A nanobody against an HTH cro/C1-type domain-containing protein

Target sequence: MSERLANSLKDERARLNLTQADLATLVGVSRKTINTVENEVFVPSALLALKLAAALGKPVEAVFRVEYG

Starting nanobody, numbered sequentially along the chain: QVQLVESGGGLVQPGGSLRLSCAASGFTVSSNLMTWVRQAPGKGPEWIAVIFSSGKTTRTDSTKGRFTISRDNAKNTLYLQMTSLKPEDTALYYCAKQLILASIGEYRGPGTQVTVSS

Structure prediction before any mutation:
Amino acid sequence: MSERLANSLKDERARLNLTQADLATLVGVSRKTINTVENEVFVPSALLALKLAAALGKPVEAVFRVEYG
Amino acid sequence: QVQLVESGGGLVQPGGSLRLSCAASGFTVSSNLMTWVRQAPGKGPEWIAVIFSSGKTTRTDSTKGRFTISRDNAKNTLYLQMTSLKPEDTALYYCAKQLILASIGEYRGPGTQVTVSS
């Protein structure tokens, strides 16, 4: 049984009309960082996850979740 | 020296409108991401609207489209047009350079109070 950190980044940033580059600017990281987190290539630190959720106006558990597969 | 000074707050009746201003010095508003944030008594800071250096804007869902950010590049000034004001909009409103969520926005103004009450 494997676990992963799933996210709603694509849907949440679309709700606010934000590109990956826009969200990157809001949280102070590169666009590549947003892309790799969104596509589950990179698991963000707790700090980055909290910043992303706050930038999207949502609690962290509404944006990120552990999934088991 | 970076400085931001907000103005335009005050007491307003429910349903009323206000335009807040944020005069910036020491940097160029149009070259930066600029944000309006509010903080109600006993609550954490809540971002309201942002304008990117490109001129693109976005705003939080919680205000339901009633607030519009804009800027005047010739005056180096940021604006927040507030309409259909409700008592829950009562808060200290301030502008910030770059940081949406820094409860510690490194460059923010002292804020202007908006009070919505009959």

All structures and binding effects described here were computed, and would need confirming by experiment.

With L99S in the binder's CDR3, predicted binding moved upward from the starting design. The leucine had made no lasting contact, whereas serine rested against target L26 and hydrogen-bonded to its backbone, something a hydrocarbon side chain cannot do. The backbone of binder L101 also gained a hydrogen bond to target K51. This variant became the working design.

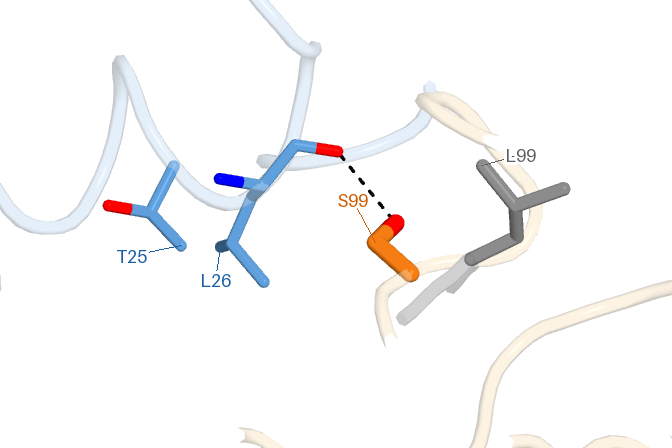
L99S beside target T25 and L26, with the old side chain gray, the new one orange and target residues blue. In every panel, a dashed line is a polar contact in that particular model; some don't hold up in repeat predictions, and the text doesn't count them.

F52N+A102L was predicted to fall far short of the working design. In CDR2, F52 had lain against target L18, D22 and L26, while A102 in CDR3 had only grazed target T25 through G28. The variant could not be placed reliably, and the pairing alone did not show which swap was responsible.

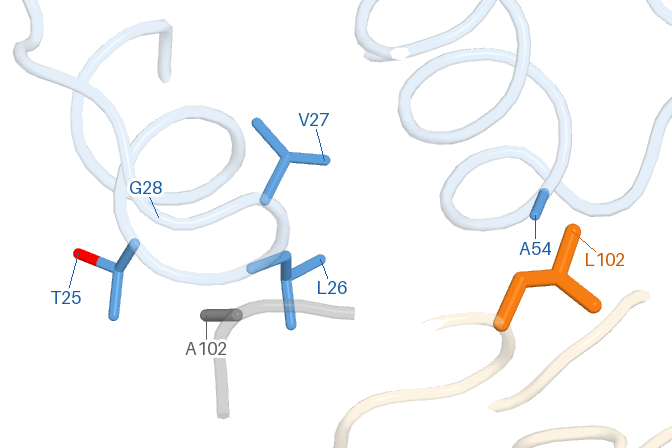
A102L, laid onto the earlier design's pose, near target T25 through G28 and A54.

For F52N alone, computed binding went down sharply, again with no dependable placement. This swap was therefore damaging by itself, probably because a small polar amide could not replace an aromatic ring against two target leucines.

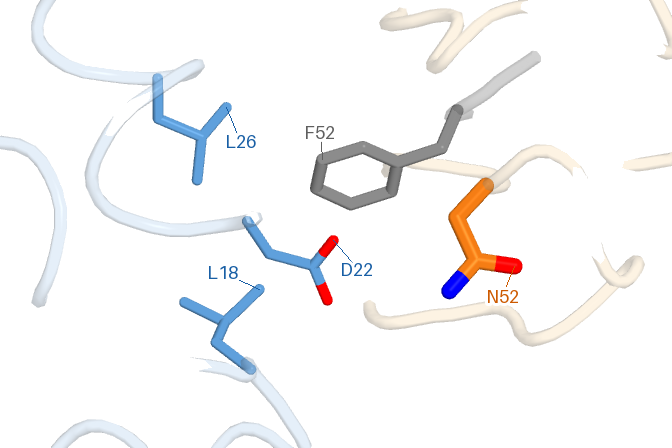
F52N with target L18, D22 and L26.

After F52N+R59W, modelled binding moved steeply downward. R59 in CDR2 had only brushed target L16, and a tryptophan there did not make up for the missing ring at binder position 52. The bound arrangement remained uncertain.

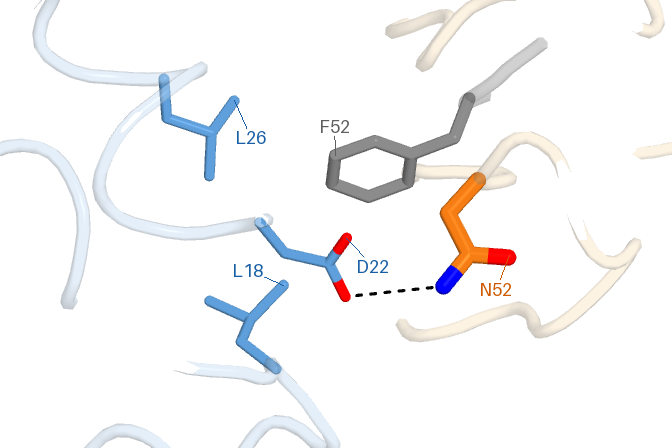
The F52N swap of this pair, with target L18, D22 and L26.

K56M, in CDR2, underperformed the working design by a wide predicted margin. The lysine had formed a salt bridge with target D22, and had both touched target N17 and hydrogen-bonded to its backbone. Methionine offered similar length without the charged amino group, a likely reason why no convincing complex emerged.

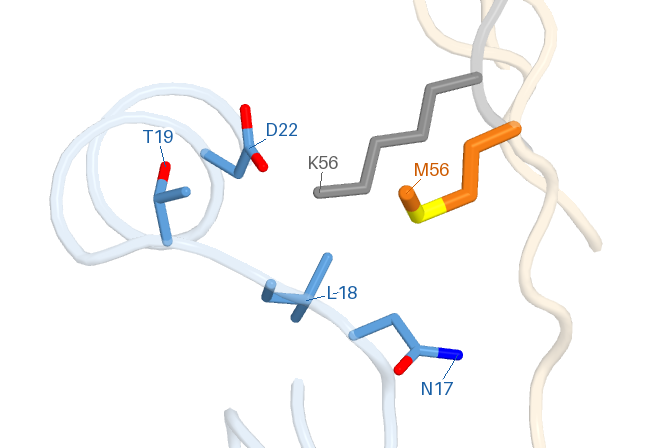
K56M near target N17, L18, T19 and D22.

With K56E, expected binding also went down heavily, and the binder's placement was unresolved. Glutamate could not donate the lysine's hydrogen bond, and its negative charge would presumably have been repelled by target D22. K56 was retained.

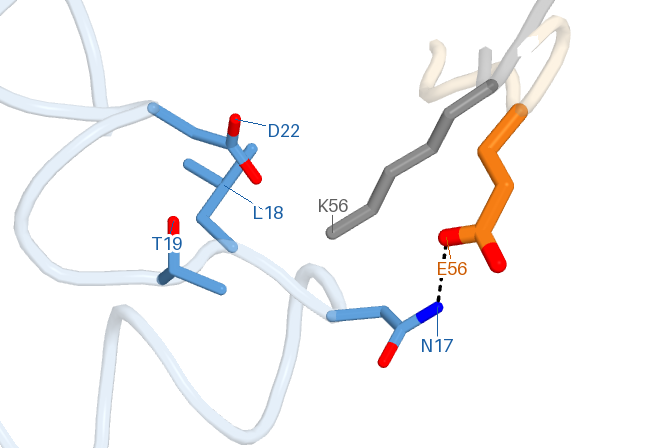
K56E near target N17, L18, T19 and D22.

According to the model, V50F+Q98G moved binding strongly upward. Position 50 in CDR2 contacted target L26 both before and after, and binder L33 picked up a contact with that leucine too. Position 98 in CDR3 had no persistent target contact in either form. The larger ring may have covered the leucine more fully, and glycine may have made room or relaxed the loop, but neither swap was tried alone. Both entered the working design.

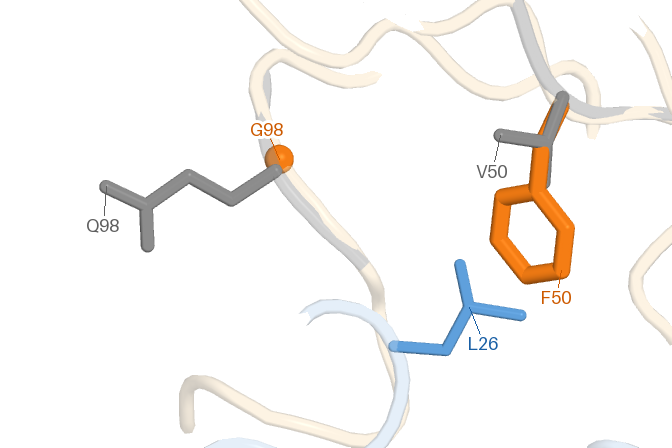
V50F+Q98G with target L26.

R59Y roughly matched the new working design in predicted binding and was not kept. Tyrosine, like arginine, only skimmed target L16, suggesting that the ring had little surface to engage.

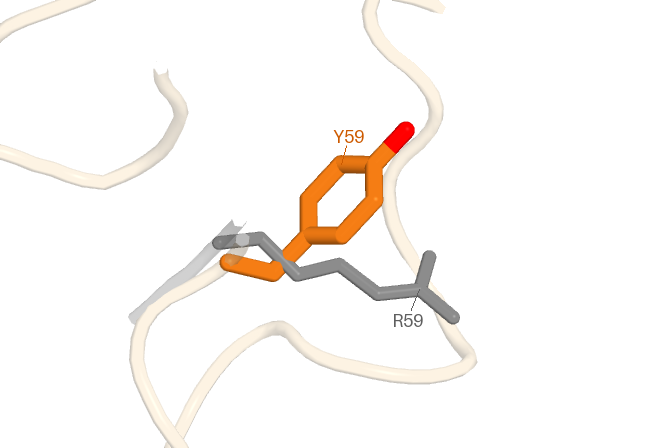
R59Y, with no target residue close enough to draw.

For A102M, computed binding stayed about where it was. Alanine's contact with target V27 gave way to glancing contacts with target T25, L26 and G28. Binder F52 gained a contact with target T25, while the backbone of binder L101 lost its hydrogen bond to target K51. These changes may have offset one another, and alanine stayed.

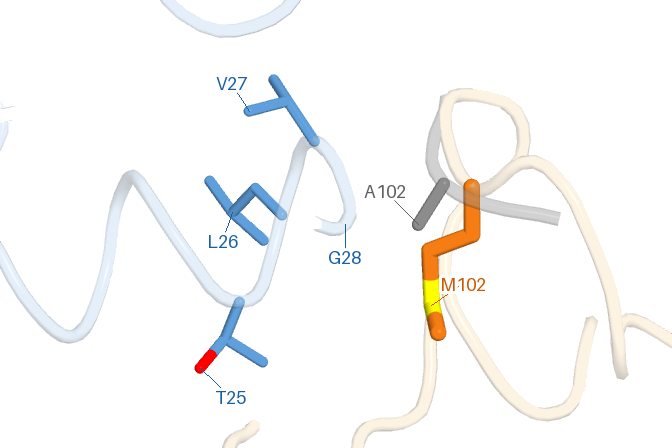
A102M beside target T25, L26, V27 and G28.

After L101I in CDR3, modelled binding moved upward. Leucine had sat against target A54 and A55, with a hydrogen bond from its backbone to target K51. Isoleucine lacked that bond but nestled against all three residues and target V27 as well. Binder W47 gained contact with target L16, binder F52 reached target T25, and binder A102 formed a backbone-to-backbone hydrogen bond with target L26. Branching closer to the main chain apparently suited this largely nonpolar patch and helped seat the loop. The swap was carried forward.

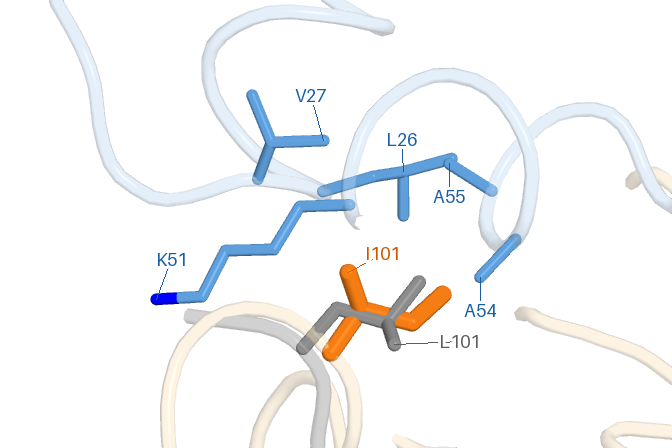
L101I among target L26, V27, K51, A54 and A55.

T58S+S99T was predicted to trail the working design by a long way. In CDR2, S58 preserved the hydrogen bond to the backbone of target L16 but lost contact with target L18, plausibly for want of threonine's methyl group. T99 still touched target L26 but no longer bonded to its backbone, and binder A102 lost its hold on target L26 and V27. Either swap could have contributed.

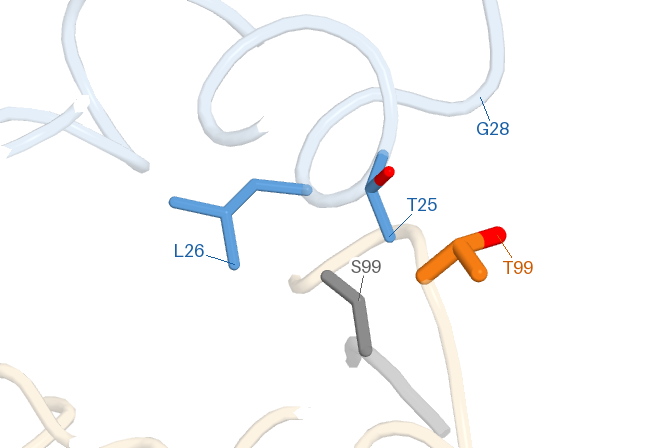
The S99T swap of this pair, with target T25, L26 and G28.

With R59L, expected binding was essentially unchanged, and arginine remained. Leucine made the same marginal approach to target L16, consistent with a position on the rim of the interface.

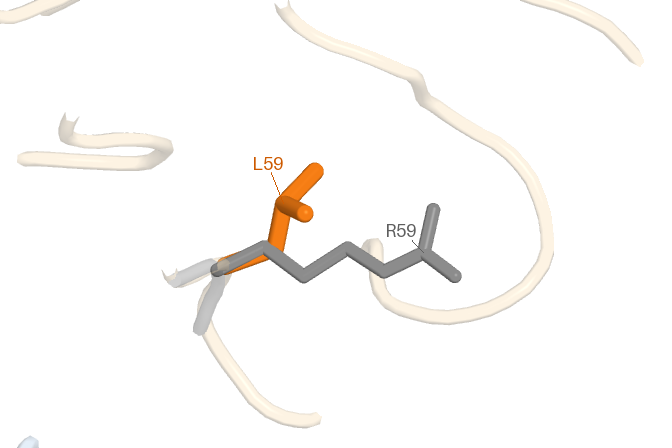
R59L, with no target residue near enough to show.

In the model, F52Q+A102M sent binding far downward and left no trustworthy pose. F52 had spanned target L18, D22, T25 and L26, so its replacement by polar glutamine was the likelier cause. However, A102M had been tolerated only before binder A102 acquired its backbone bond to target L26, and it could not be cleared.

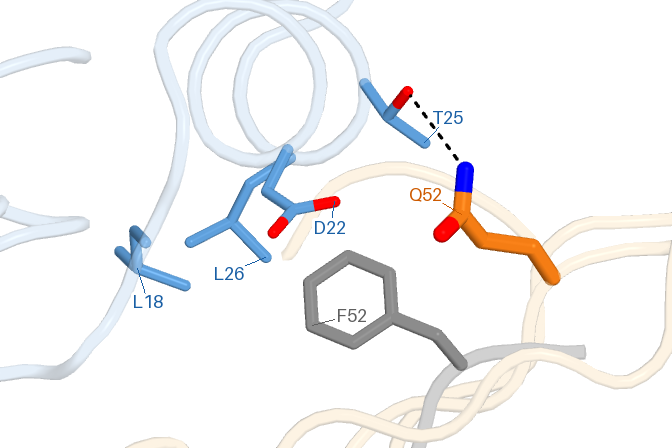
F52Q with target L18, D22, T25 and L26.

F52K greatly underperformed the working design in the predictions. Lysine formed a salt bridge with target D22 but gave up target L18, T25 and L26. Binder K56 and T58 also lost their hydrogen bonds to the target backbone, while that of binder W47 moved from target A54 to A55. The new charge pair seemed a poor exchange for the ring's broad coverage and the neighbouring bonds.

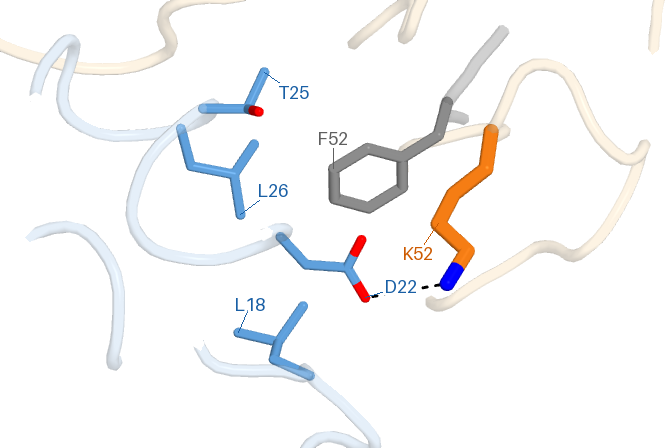
F52K beside target L18, D22, T25 and L26.

For F52L, computed binding dropped steeply. Of the ring's partners, leucine retained only target D22, and binder W47 lost contact with target L16. Hydrophobic character alone appeared insufficient without the reach and flat face of phenylalanine.

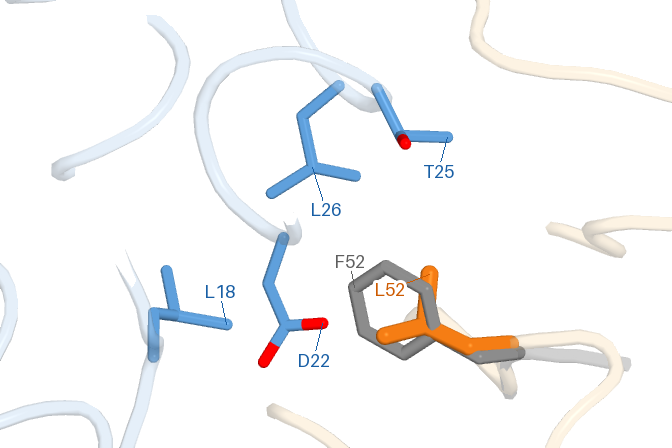
F52L near target L18, D22, T25 and L26.

After K56H+A102V, predicted binding moved downward. Histidine hydrogen-bonded to target N17 and D22 and leaned on target L18, but the salt bridge was gone. Valine kept alanine's contact with target V27 while losing the backbone bond to target L26. Each position thus surrendered a polar interaction, and their effects could not be separated.

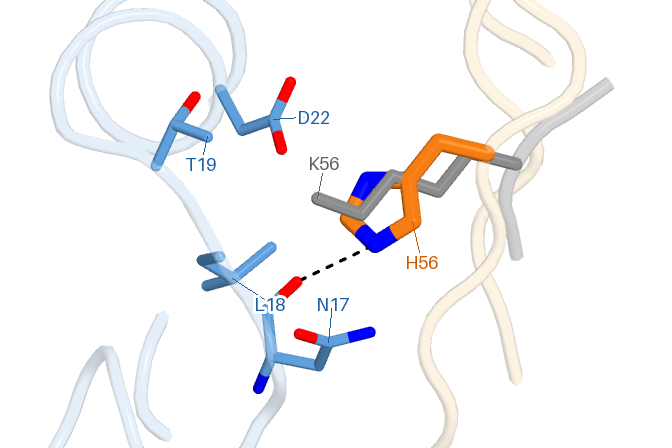
K56H with target N17, L18, T19 and D22.

F52S+I101Y fell far below the working design in modelled binding. Serine held none of the ring's contacts, and tyrosine kept target V27 and K51, bonding to the latter's backbone, but let go of target A54 and A55. The whole binder shifted, rearranging the contacts of its L33, W47 and F50, so the loss could not be assigned to one swap.

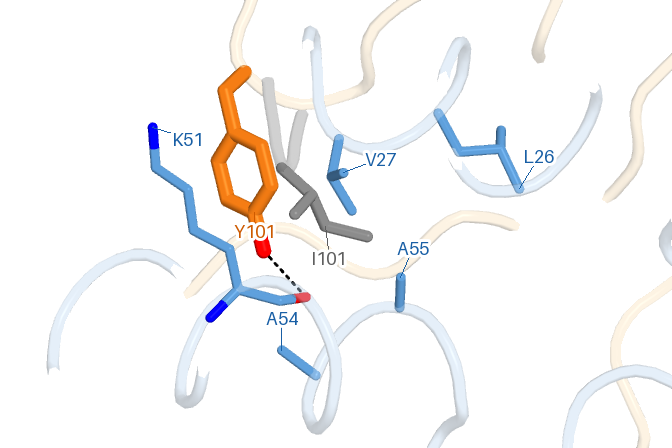
I101Y among target L26, V27, K51, A54 and A55.

With S99T alone, expected binding went down. Threonine preserved serine's contact and hydrogen bond with target L26, but binder A102 lost its own backbone bond to that residue, perhaps because the added methyl group nudged the loop. The decline was smaller than for T58S+S99T, suggesting that T58S had added to the cost there.

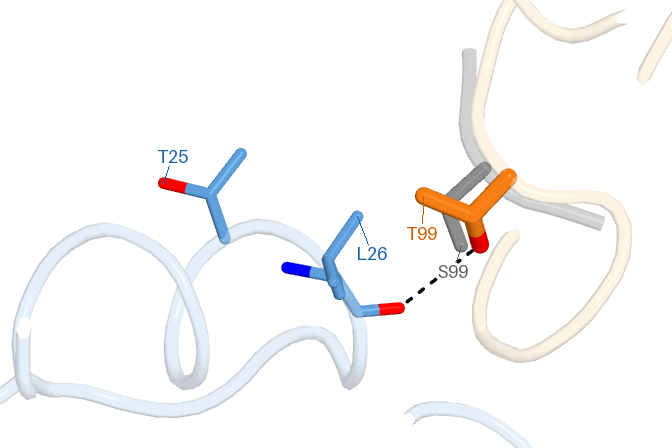
S99T beside target T25 and L26.

By the model's estimate, F52Y+R59G moved binding sharply downward. No reliable complex was obtained, so contacts could not explain the result. The tyrosine hydroxyl might have fitted poorly where F52 had met target L18 and L26, or glycine might have loosened CDR2, even though R59 had scarcely reached the target.

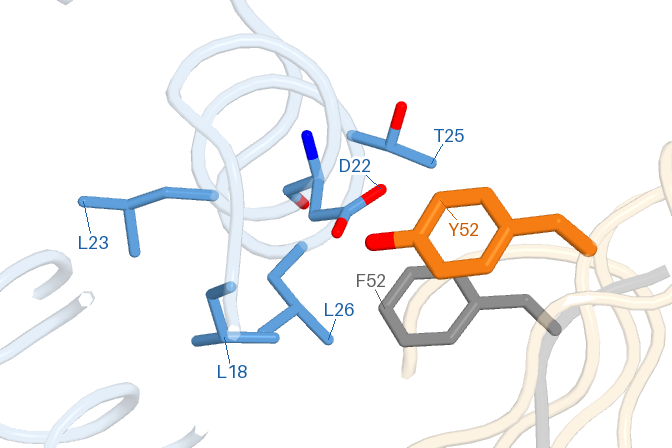
F52Y with target L18, D22, L23, T25 and L26.

The best design overall carried V50F+Q98G+L99S+L101I. It was predicted to bind far better than the starting nanobody, with a confidently modelled interface.

Final sequence: QVQLVESGGGLVQPGGSLRLSCAASGFTVSSNLMTWVRQAPGKGPEWIAFIFSSGKTTRTDSTKGRFTISRDNAKNTLYLQMTSLKPEDTALYYCAKGSIIASIGEYRGPGTQVTVSS

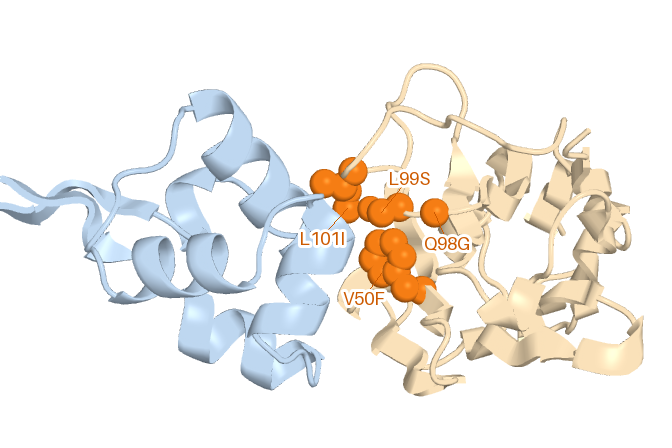
The final complex, with the target pale blue, the binder pale orange and side chains that differ from the start as orange spheres.

The predictions favored a binder that covered the target's helical nonpolar surface, especially L26, and hydrogen-bonded to nearby backbone. In CDR2 this meant phenylalanine at 52 across target L18, D22, T25 and L26, a positively charged lysine at 56 for target N17 and D22, and probably threonine at 58 for target L16 and L18. Phenylalanine at 50, also against target L26, was favored together with glycine at 98. In CDR3, the preferred residues were a small hydrogen-bonding serine at 99 and isoleucine at 101 against target V27, K51, A54 and A55, with alanine sufficient at 102. Binder L33, W47 and D61, the last in a salt bridge with target R15, completed the interface but were never varied.

The predictions argued against replacing the binder's F52 with polar, charged or aliphatic residues, removing or reversing the charge at 56, and adding a branch at 99. Larger side chains at 102 and swaps at the peripheral position 59 showed no predicted benefit.